The target is a tetratricopeptide-like helical domain superfamily protein from Mesangiospermae, or possibly one domain of it.

Target sequence: MIGVTSKQNQAIEEEEDGSDLMKQATEAVDDLYRIRDTYFPSDANDKINKLQSQSQIALNLLDSVPPEERKLATQRATYEYLRGKILDVFPEYSKKAEDHLSKAVKLNPSLADAWLCLGNCIWKKGDLPATRNCFTLALSKGPNKRILSQLSMLERRMAQGKKHYLLSKMPFSSLRFG

Starting binder: MEDLSSLDLDYEKDEKGNVYLEIDGDVFRFERHSGSIRLIAEDPTEENLDIAREFLYFFDVFGIL

Predicted structure:
């Protein structure tokens, strides 16, 4: 007689290296945002569809990270940051993205990229003072030209009721960059 | 590190809706053509080009471009 016995599942886990999966998820998020920033097809639906498929790849990688690899506050912060960043890739404001990014900065206030991403998310709902606070906190973690550039753009947007200069008077031919 | 006041960044919009962005001496022009967007620049640094690409997205999303 041959019986089937189930083995106890403590101590012996499926071999998913959480560090490798988190790294793969980070790379997938980087690829997702590279597409956002470089892919401008004639049909805007093609861009949205591409972003949707690439965001699902990144989410699947994050969902594969075992809970045991998210025990430390810094690990949980990175997980929440990546999830929020994926959800924020689209043009529309996402409350879910904001919730994840807010948790990320609460878990790790030193994570400048999460503050920057949270600020970008909040900007979509029009809360410019809160956006500025996020960018200022991101920049306070160290000099960063990218973050400074975002803050400078926001400050210009907040002053936009004072349109004092238009480059429309510069001839197009004198501005040919090539 | 770098002083905040050392960043030379500004943008302006012309009457045709084109956006001009300057980052530390590198000038970028953004044009919308029938649903696509062109980014035109001459020999920018890689760092400034990457920043300009992110501004391209924000100009598009916030209706500046």
């Amino acid at each position: 007689m041959i019986g089937v016995t189930s083995k106890q599942n403590q101590a012996i886990e499926e071999e998913e290296d959480g560090s490798d999966l988190m790294k793969q998820a980070t790379e997938a998020v980087d690829d997702l945002y590279r597409i956002r920033d470089t892919y401008f097809p004639s049909d805007a639906n093609d861009k949205i569809n591409k972003l949707q498929s690439q965001s699902q790849i990144a989410l699947n990688l994050l969902d594969s990270v075992p809970p045991e690899e998210r025990k430390l506050a810094t690990q949980r912060a990175t997980y929440e940051y990546l999830r929020g960043k994926i959800l924020d890739v689209f043009p529309e404001y996402s409350k879910k993205a904001e919730d994840h990014l807010s948790k990320a900065v609460k878990l790790n206030p030193s994570l400048a990229d999460a503050w920057l991403c949270l600020g970008n998310c909040i900007w979509k709902k029009g809360d410019l003072p809160a956006t500025r606070n996020c960018f200022t906190l991101a920049l306070s973690k160290g000099p960063n030209k990218r973050i400074l550039s975002q803050l400078s753009m926001l400050e210009r947007r907040m002053a936009q009721g004072k349109k004092h200069y238009l480059l429309s008077k510069m001839p197009f031919s004198s501005l040919r960059f090539g | 590190m770098e002083d905040l006041s050392s960043l030379d960044l500004d943008y302006e919009k012309d009457e045709k809706g084109n956006v001009y962005l300057e980052i530390d001496g590198d000038v970028f022009r953004f044009e919308r053509h029938s649903g696509s967007i062109r980014l035109i620049a001459e020999d920018p640094t890689e760092e400034n080009l990457d920043i300009a690409r992110e501004f391209l997205y924000f100009f598009d999303v916030f209706g500046i471009l």

Every structure and effect on binding described here is computed, and none is measured in an experiment.

The first variant, D10->T, leaves computed binding about the same. Binder D10, on the first strand, forms a salt bridge with target R156, while threonine makes no lasting contact. The bridge therefore seems dispensable, perhaps because water competes well for these charges. The starting design remains the baseline.

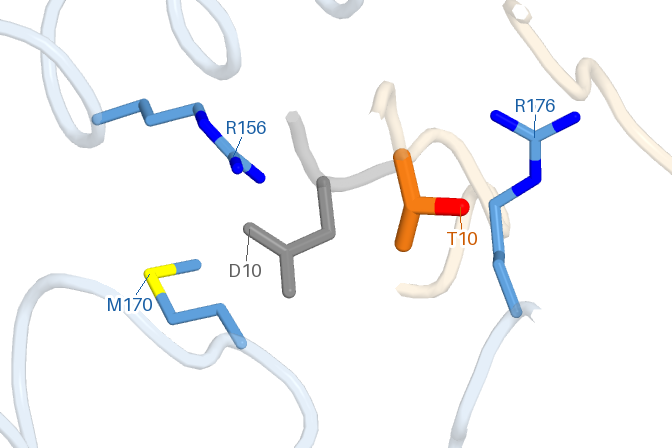
D10->T near target R156, M170 and R176, with the old side chain in gray, the new one in orange and target residues in blue. In every panel, a dashed line is a polar contact in that particular model; the text counts only contacts that most of the models share.

R53->H, in the binder's helix, is predicted to boost binding. The arginine only grazes target D37 and T38, whereas histidine rests against both and hydrogen bonds to the D37 backbone. The binder repositions, and its F58 loses contact with target N120. A compact ring with a hydrogen-bond donor appears to fit this spot better than a long, flexible chain. H53 joins the baseline.

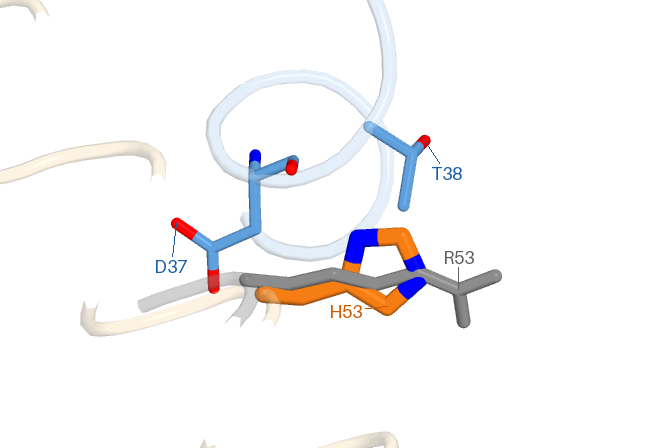
R53->H beside target D37 and T38.

With L4->P and S34->D together, both in loops, computed binding goes up. Proline gives up most of the leucine's contact with target L148, while D34 makes a backbone hydrogen bond with target S42, which the serine hardly reached. As the binder resettles, its L7 gains contact with target S149 and its E47 loses a salt bridge to target K145. Neither swap is tested alone, so the credit cannot be divided, and both are carried forward.

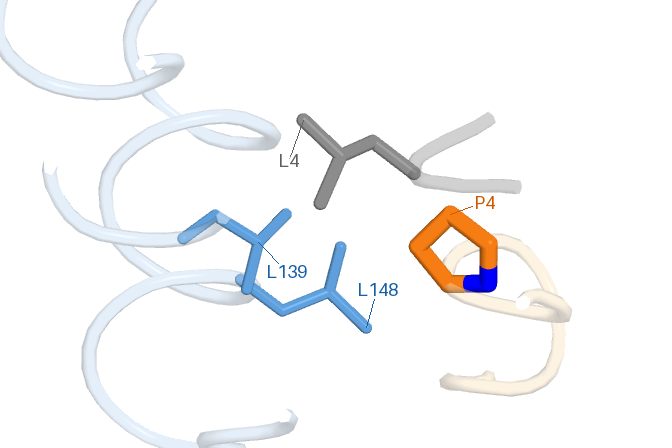
L4->P near target L139 and L148, with the old binder laid onto the new pose.

D24->A is expected to hurt. The binder's loop aspartate forms a salt bridge with target K145, and alanine, short and uncharged, scarcely reaches that lysine. The binder moves and its E47 picks up a bridge to K145, but this apparently does not make up for the loss. D24 stays.

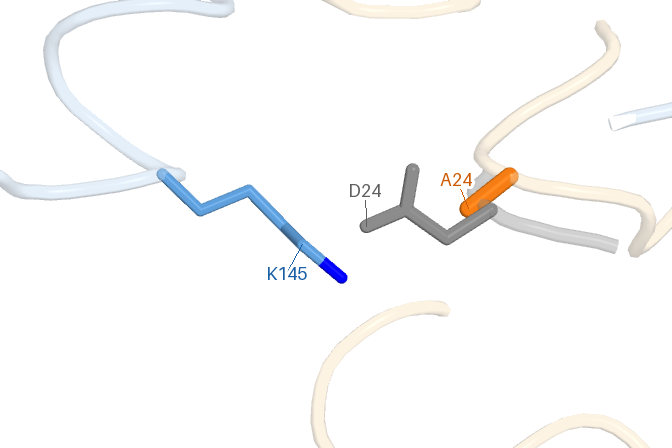
D24->A next to target K145.

The I51->V variant is expected to be a weaker binder. In the binder's helix, I51 lies against target K145. Valine touches both K145 and R146, and binder E47 again gains its bridge to K145, so the contacts do not explain the drop. Possibly the smaller side chain fills the space less well, or valine's lower helix propensity matters. The baseline keeps isoleucine.

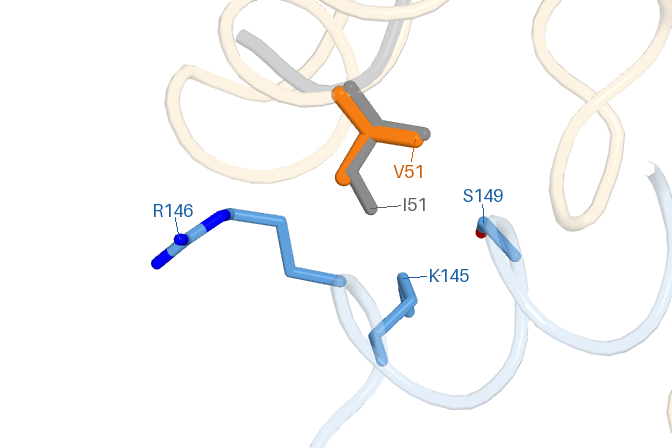
I51->V among target K145, R146 and S149.

M1->V makes little difference to computed binding. The binder's N-terminal residue trades a contact with target P143 for one with T136. A chain end is often mobile, and this one seems to have no strong preference between the two patches. The swap is not kept.

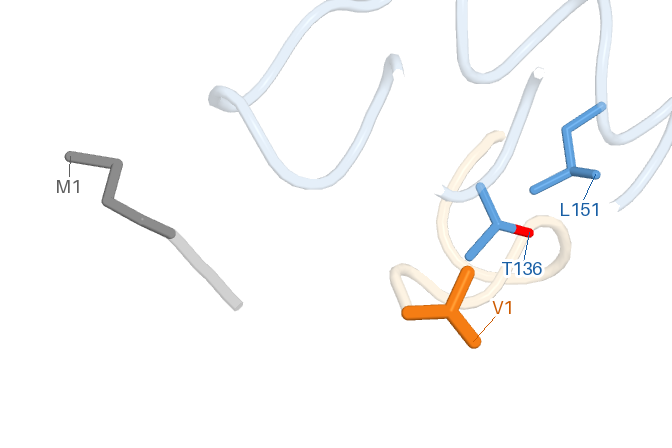
M1->V near target T136 and L151, with the old binder laid onto the new pose.

Computed binding rises with E54->T. The glutamate in the binder's helix has mixed surroundings: it leans on target R146 and forms a salt bridge with it, but also sits close to the negative charge of target D37. Threonine gives up R146 and hydrogen bonds to D37. Turning a repulsion into a hydrogen bond is probably worth more than the lost bridge. T54 becomes part of the baseline.

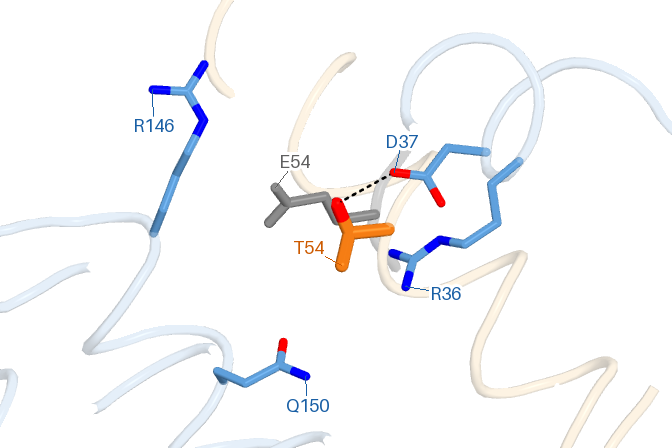
E54->T with target R36, D37, R146 and Q150.

H53->R, which restores the original residue in the current baseline, is predicted to diminish binding. Arginine touches target T38 but loses both the histidine's contact with D37 and its hydrogen bond to that residue's backbone. This agrees with the earlier result at this position and suggests that fit counts for more here than a positive charge near an aspartate. Histidine is retained.

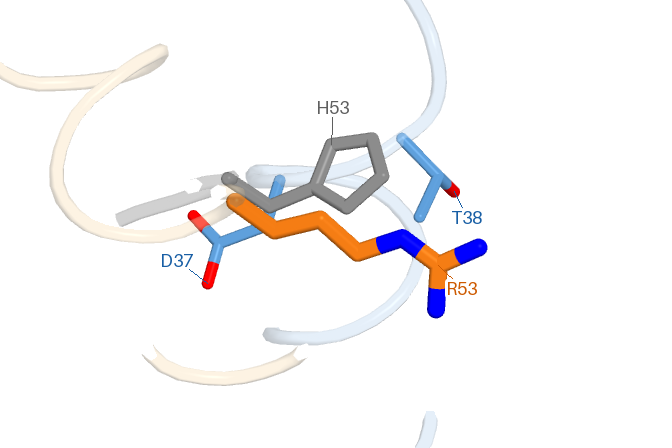
H53->R beside target D37 and T38.

Pairing D8->V with D14->L sends computed binding sharply down. Neither binder position, one in a loop and one on the first strand, has a stable contact with the target before or after. Yet the binder changes position, and its Y11 loses a backbone hydrogen bond to target R156, while E47 gains the bridge to K145. Replacing two charged residues with hydrophobic ones may disturb how the strand sits, although neither swap can be singled out. Both are discarded.

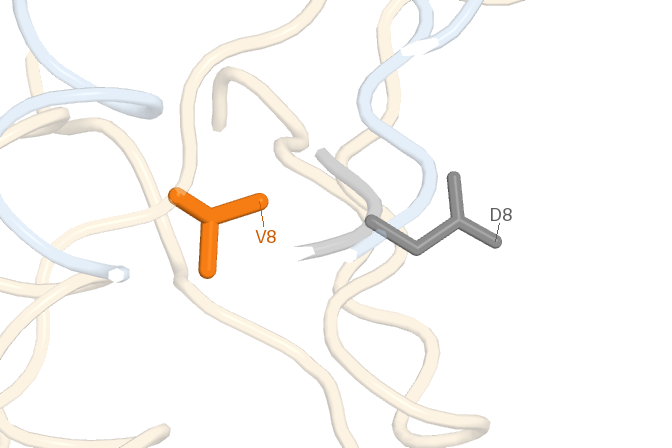
D8->V, with the old binder laid onto the new pose and no target residue close enough to draw.

The variant combining S5->T and F58->Y is expected to be a stronger binder. Loop position 5 stays clear of the target with either residue. In the binder's helix, F58 sits against target N120, W123, Q150 and M153. Tyrosine keeps the ring contacts with W123, Q150 and M153 and adds hydrogen bonds to N120 and Q150. A hydroxyl suits a partly hydrophobic pocket lined with amides, which makes it a plausible explanation, but no variant separates the two swaps. Both enter the baseline.

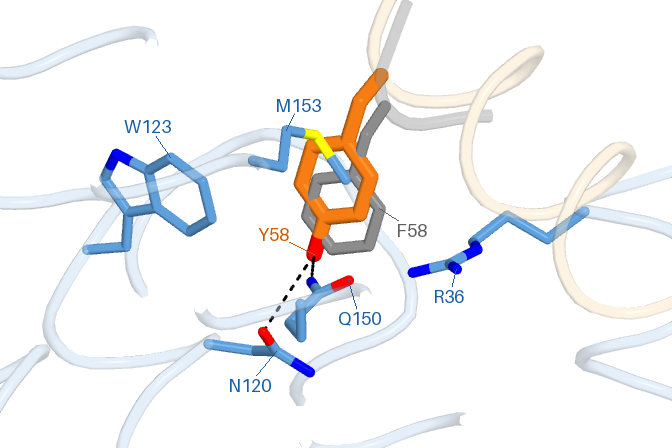
F58->Y with target R36, N120, W123, Q150 and M153.

F59->Y, the same substitution one position along the helix, is expected to hurt badly. In this baseline neither ring holds a contact with the target, so the effect looks indirect. The binder is displaced: Y11 loses its backbone hydrogen bond to target R156, H53 loses its bond to the D37 backbone, and F55 leaves target S149, although F62 gains contact with target K124. The added hydroxyl may be hard to accommodate within the binder's own packing. F59 stays.

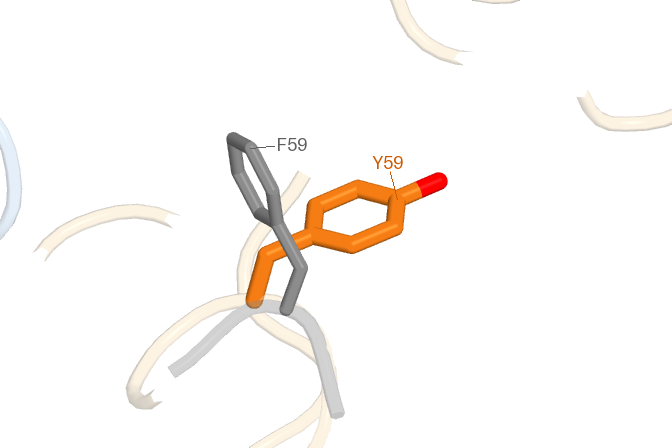
F59->Y, with no target residue near enough to draw.

With D8->E, computed binding is essentially unchanged. The binder sits somewhat differently, but neither acid engages the target from this loop. Keeping the charge while lengthening the side chain seems to be tolerated, and the baseline retains D8.

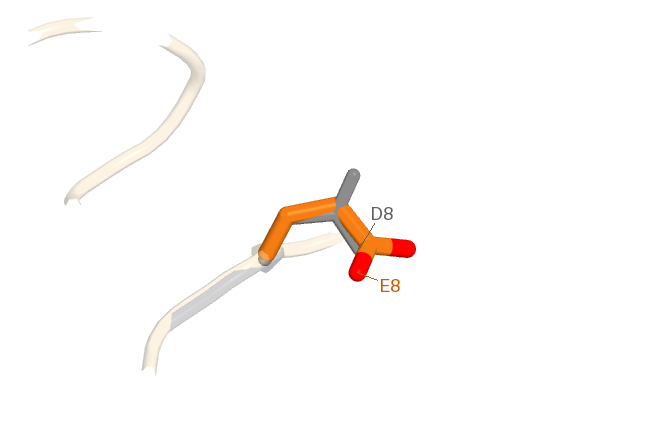
D8->E, with no target residue within drawing range.

E47->A is predicted to diminish binding. In the baseline, this helix glutamate lies against target K145. Alanine loses that contact, and farther along the helix Y58 no longer nestles against target Q150. The long acidic side chain may help seat the helix beside the lysine even without a salt bridge. The swap is dropped.

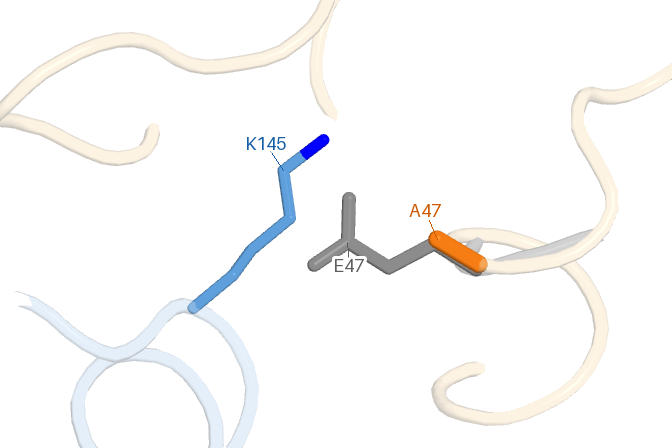
E47->A next to target K145.

Y57->V is expected to be a much weaker binder. Valine still touches target R36 and D37, as the tyrosine does, but the binder shifts and its helix neighbours suffer. T54 loses its hydrogen bond to D37, and Y58 loses those to N120 and Q150. The large ring probably braces the helix in the position these bonds require, which a small branched residue cannot do. Y57 is kept.

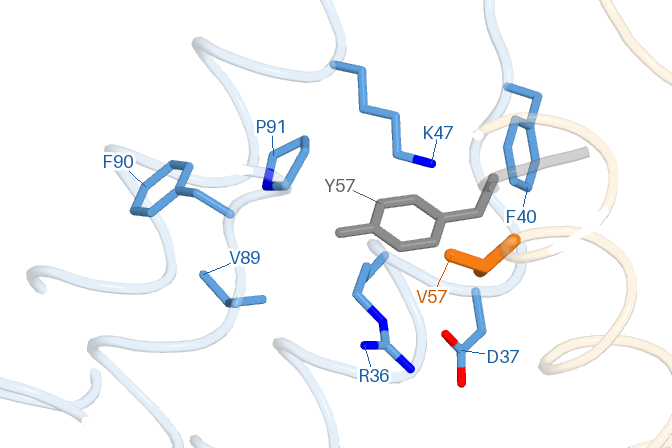
Y57->V with target R36, D37, F40, K47, V89, F90 and P91.

Y11->W is expected to help. On the binder's first strand, both residues lie against target R156 and make a backbone hydrogen bond with it, so the contacts alone do not explain the gain. The larger indole may offer a better surface for the arginine to stack on. W11 is carried forward.

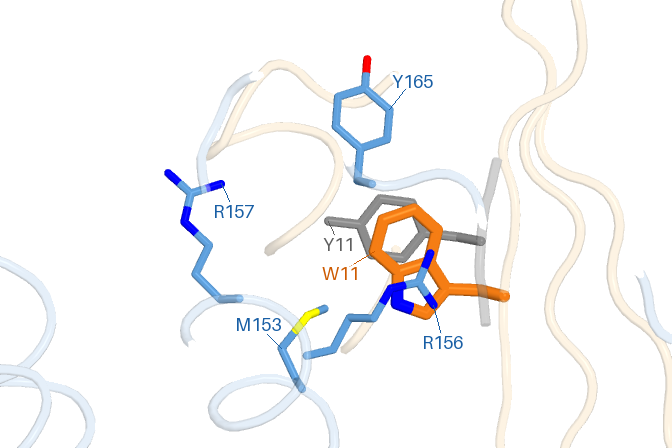
Y11->W near target M153, R156, R157 and Y165.

That variant is the best overall. It carries L4->P, S5->T, Y11->W, S34->D, R53->H, E54->T and F58->Y, and is predicted to bind far better than the starting design, with a confidently modelled interface.

Final binder: MEDPTSLDLDWEKDEKGNVYLEIDGDVFRFERHDGSIRLIAEDPTEENLDIAHTFLYYFDVFGIL

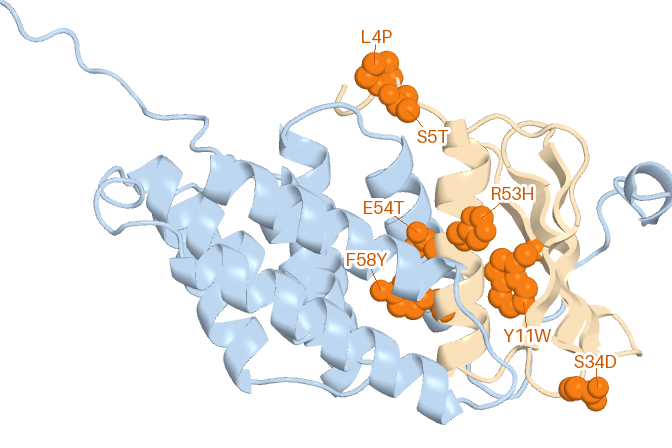
The final complex, with the target in pale blue, the binder in pale orange and side chains that differ from the start as orange spheres.

The predictions favor a binder whose helix carries much of the interface. Facing target R36, D37 and T38, they prefer histidine at binder position 53, a small neutral hydrogen-bonding residue at 54 and a large aromatic at 57. Tyrosine at 58, introduced alongside T5, suits the pocket of target N120, W123, Q150 and M153. Around target K145, they favor acids at binder positions 24 and 47 and isoleucine at 51. Against target R156, they favor tryptophan at 11 with its backbone hydrogen bond intact, while the salt bridge from D10 appears optional.

The models argue against an acid at 54 or arginine at 53, both near target D37, and against shrinking the side chains at 24, 47, 51 or 57. They also disfavor tyrosine at 59 and the hydrophobic pair at 8 and 14, where swaps without direct target contact are predicted to unsettle the interface.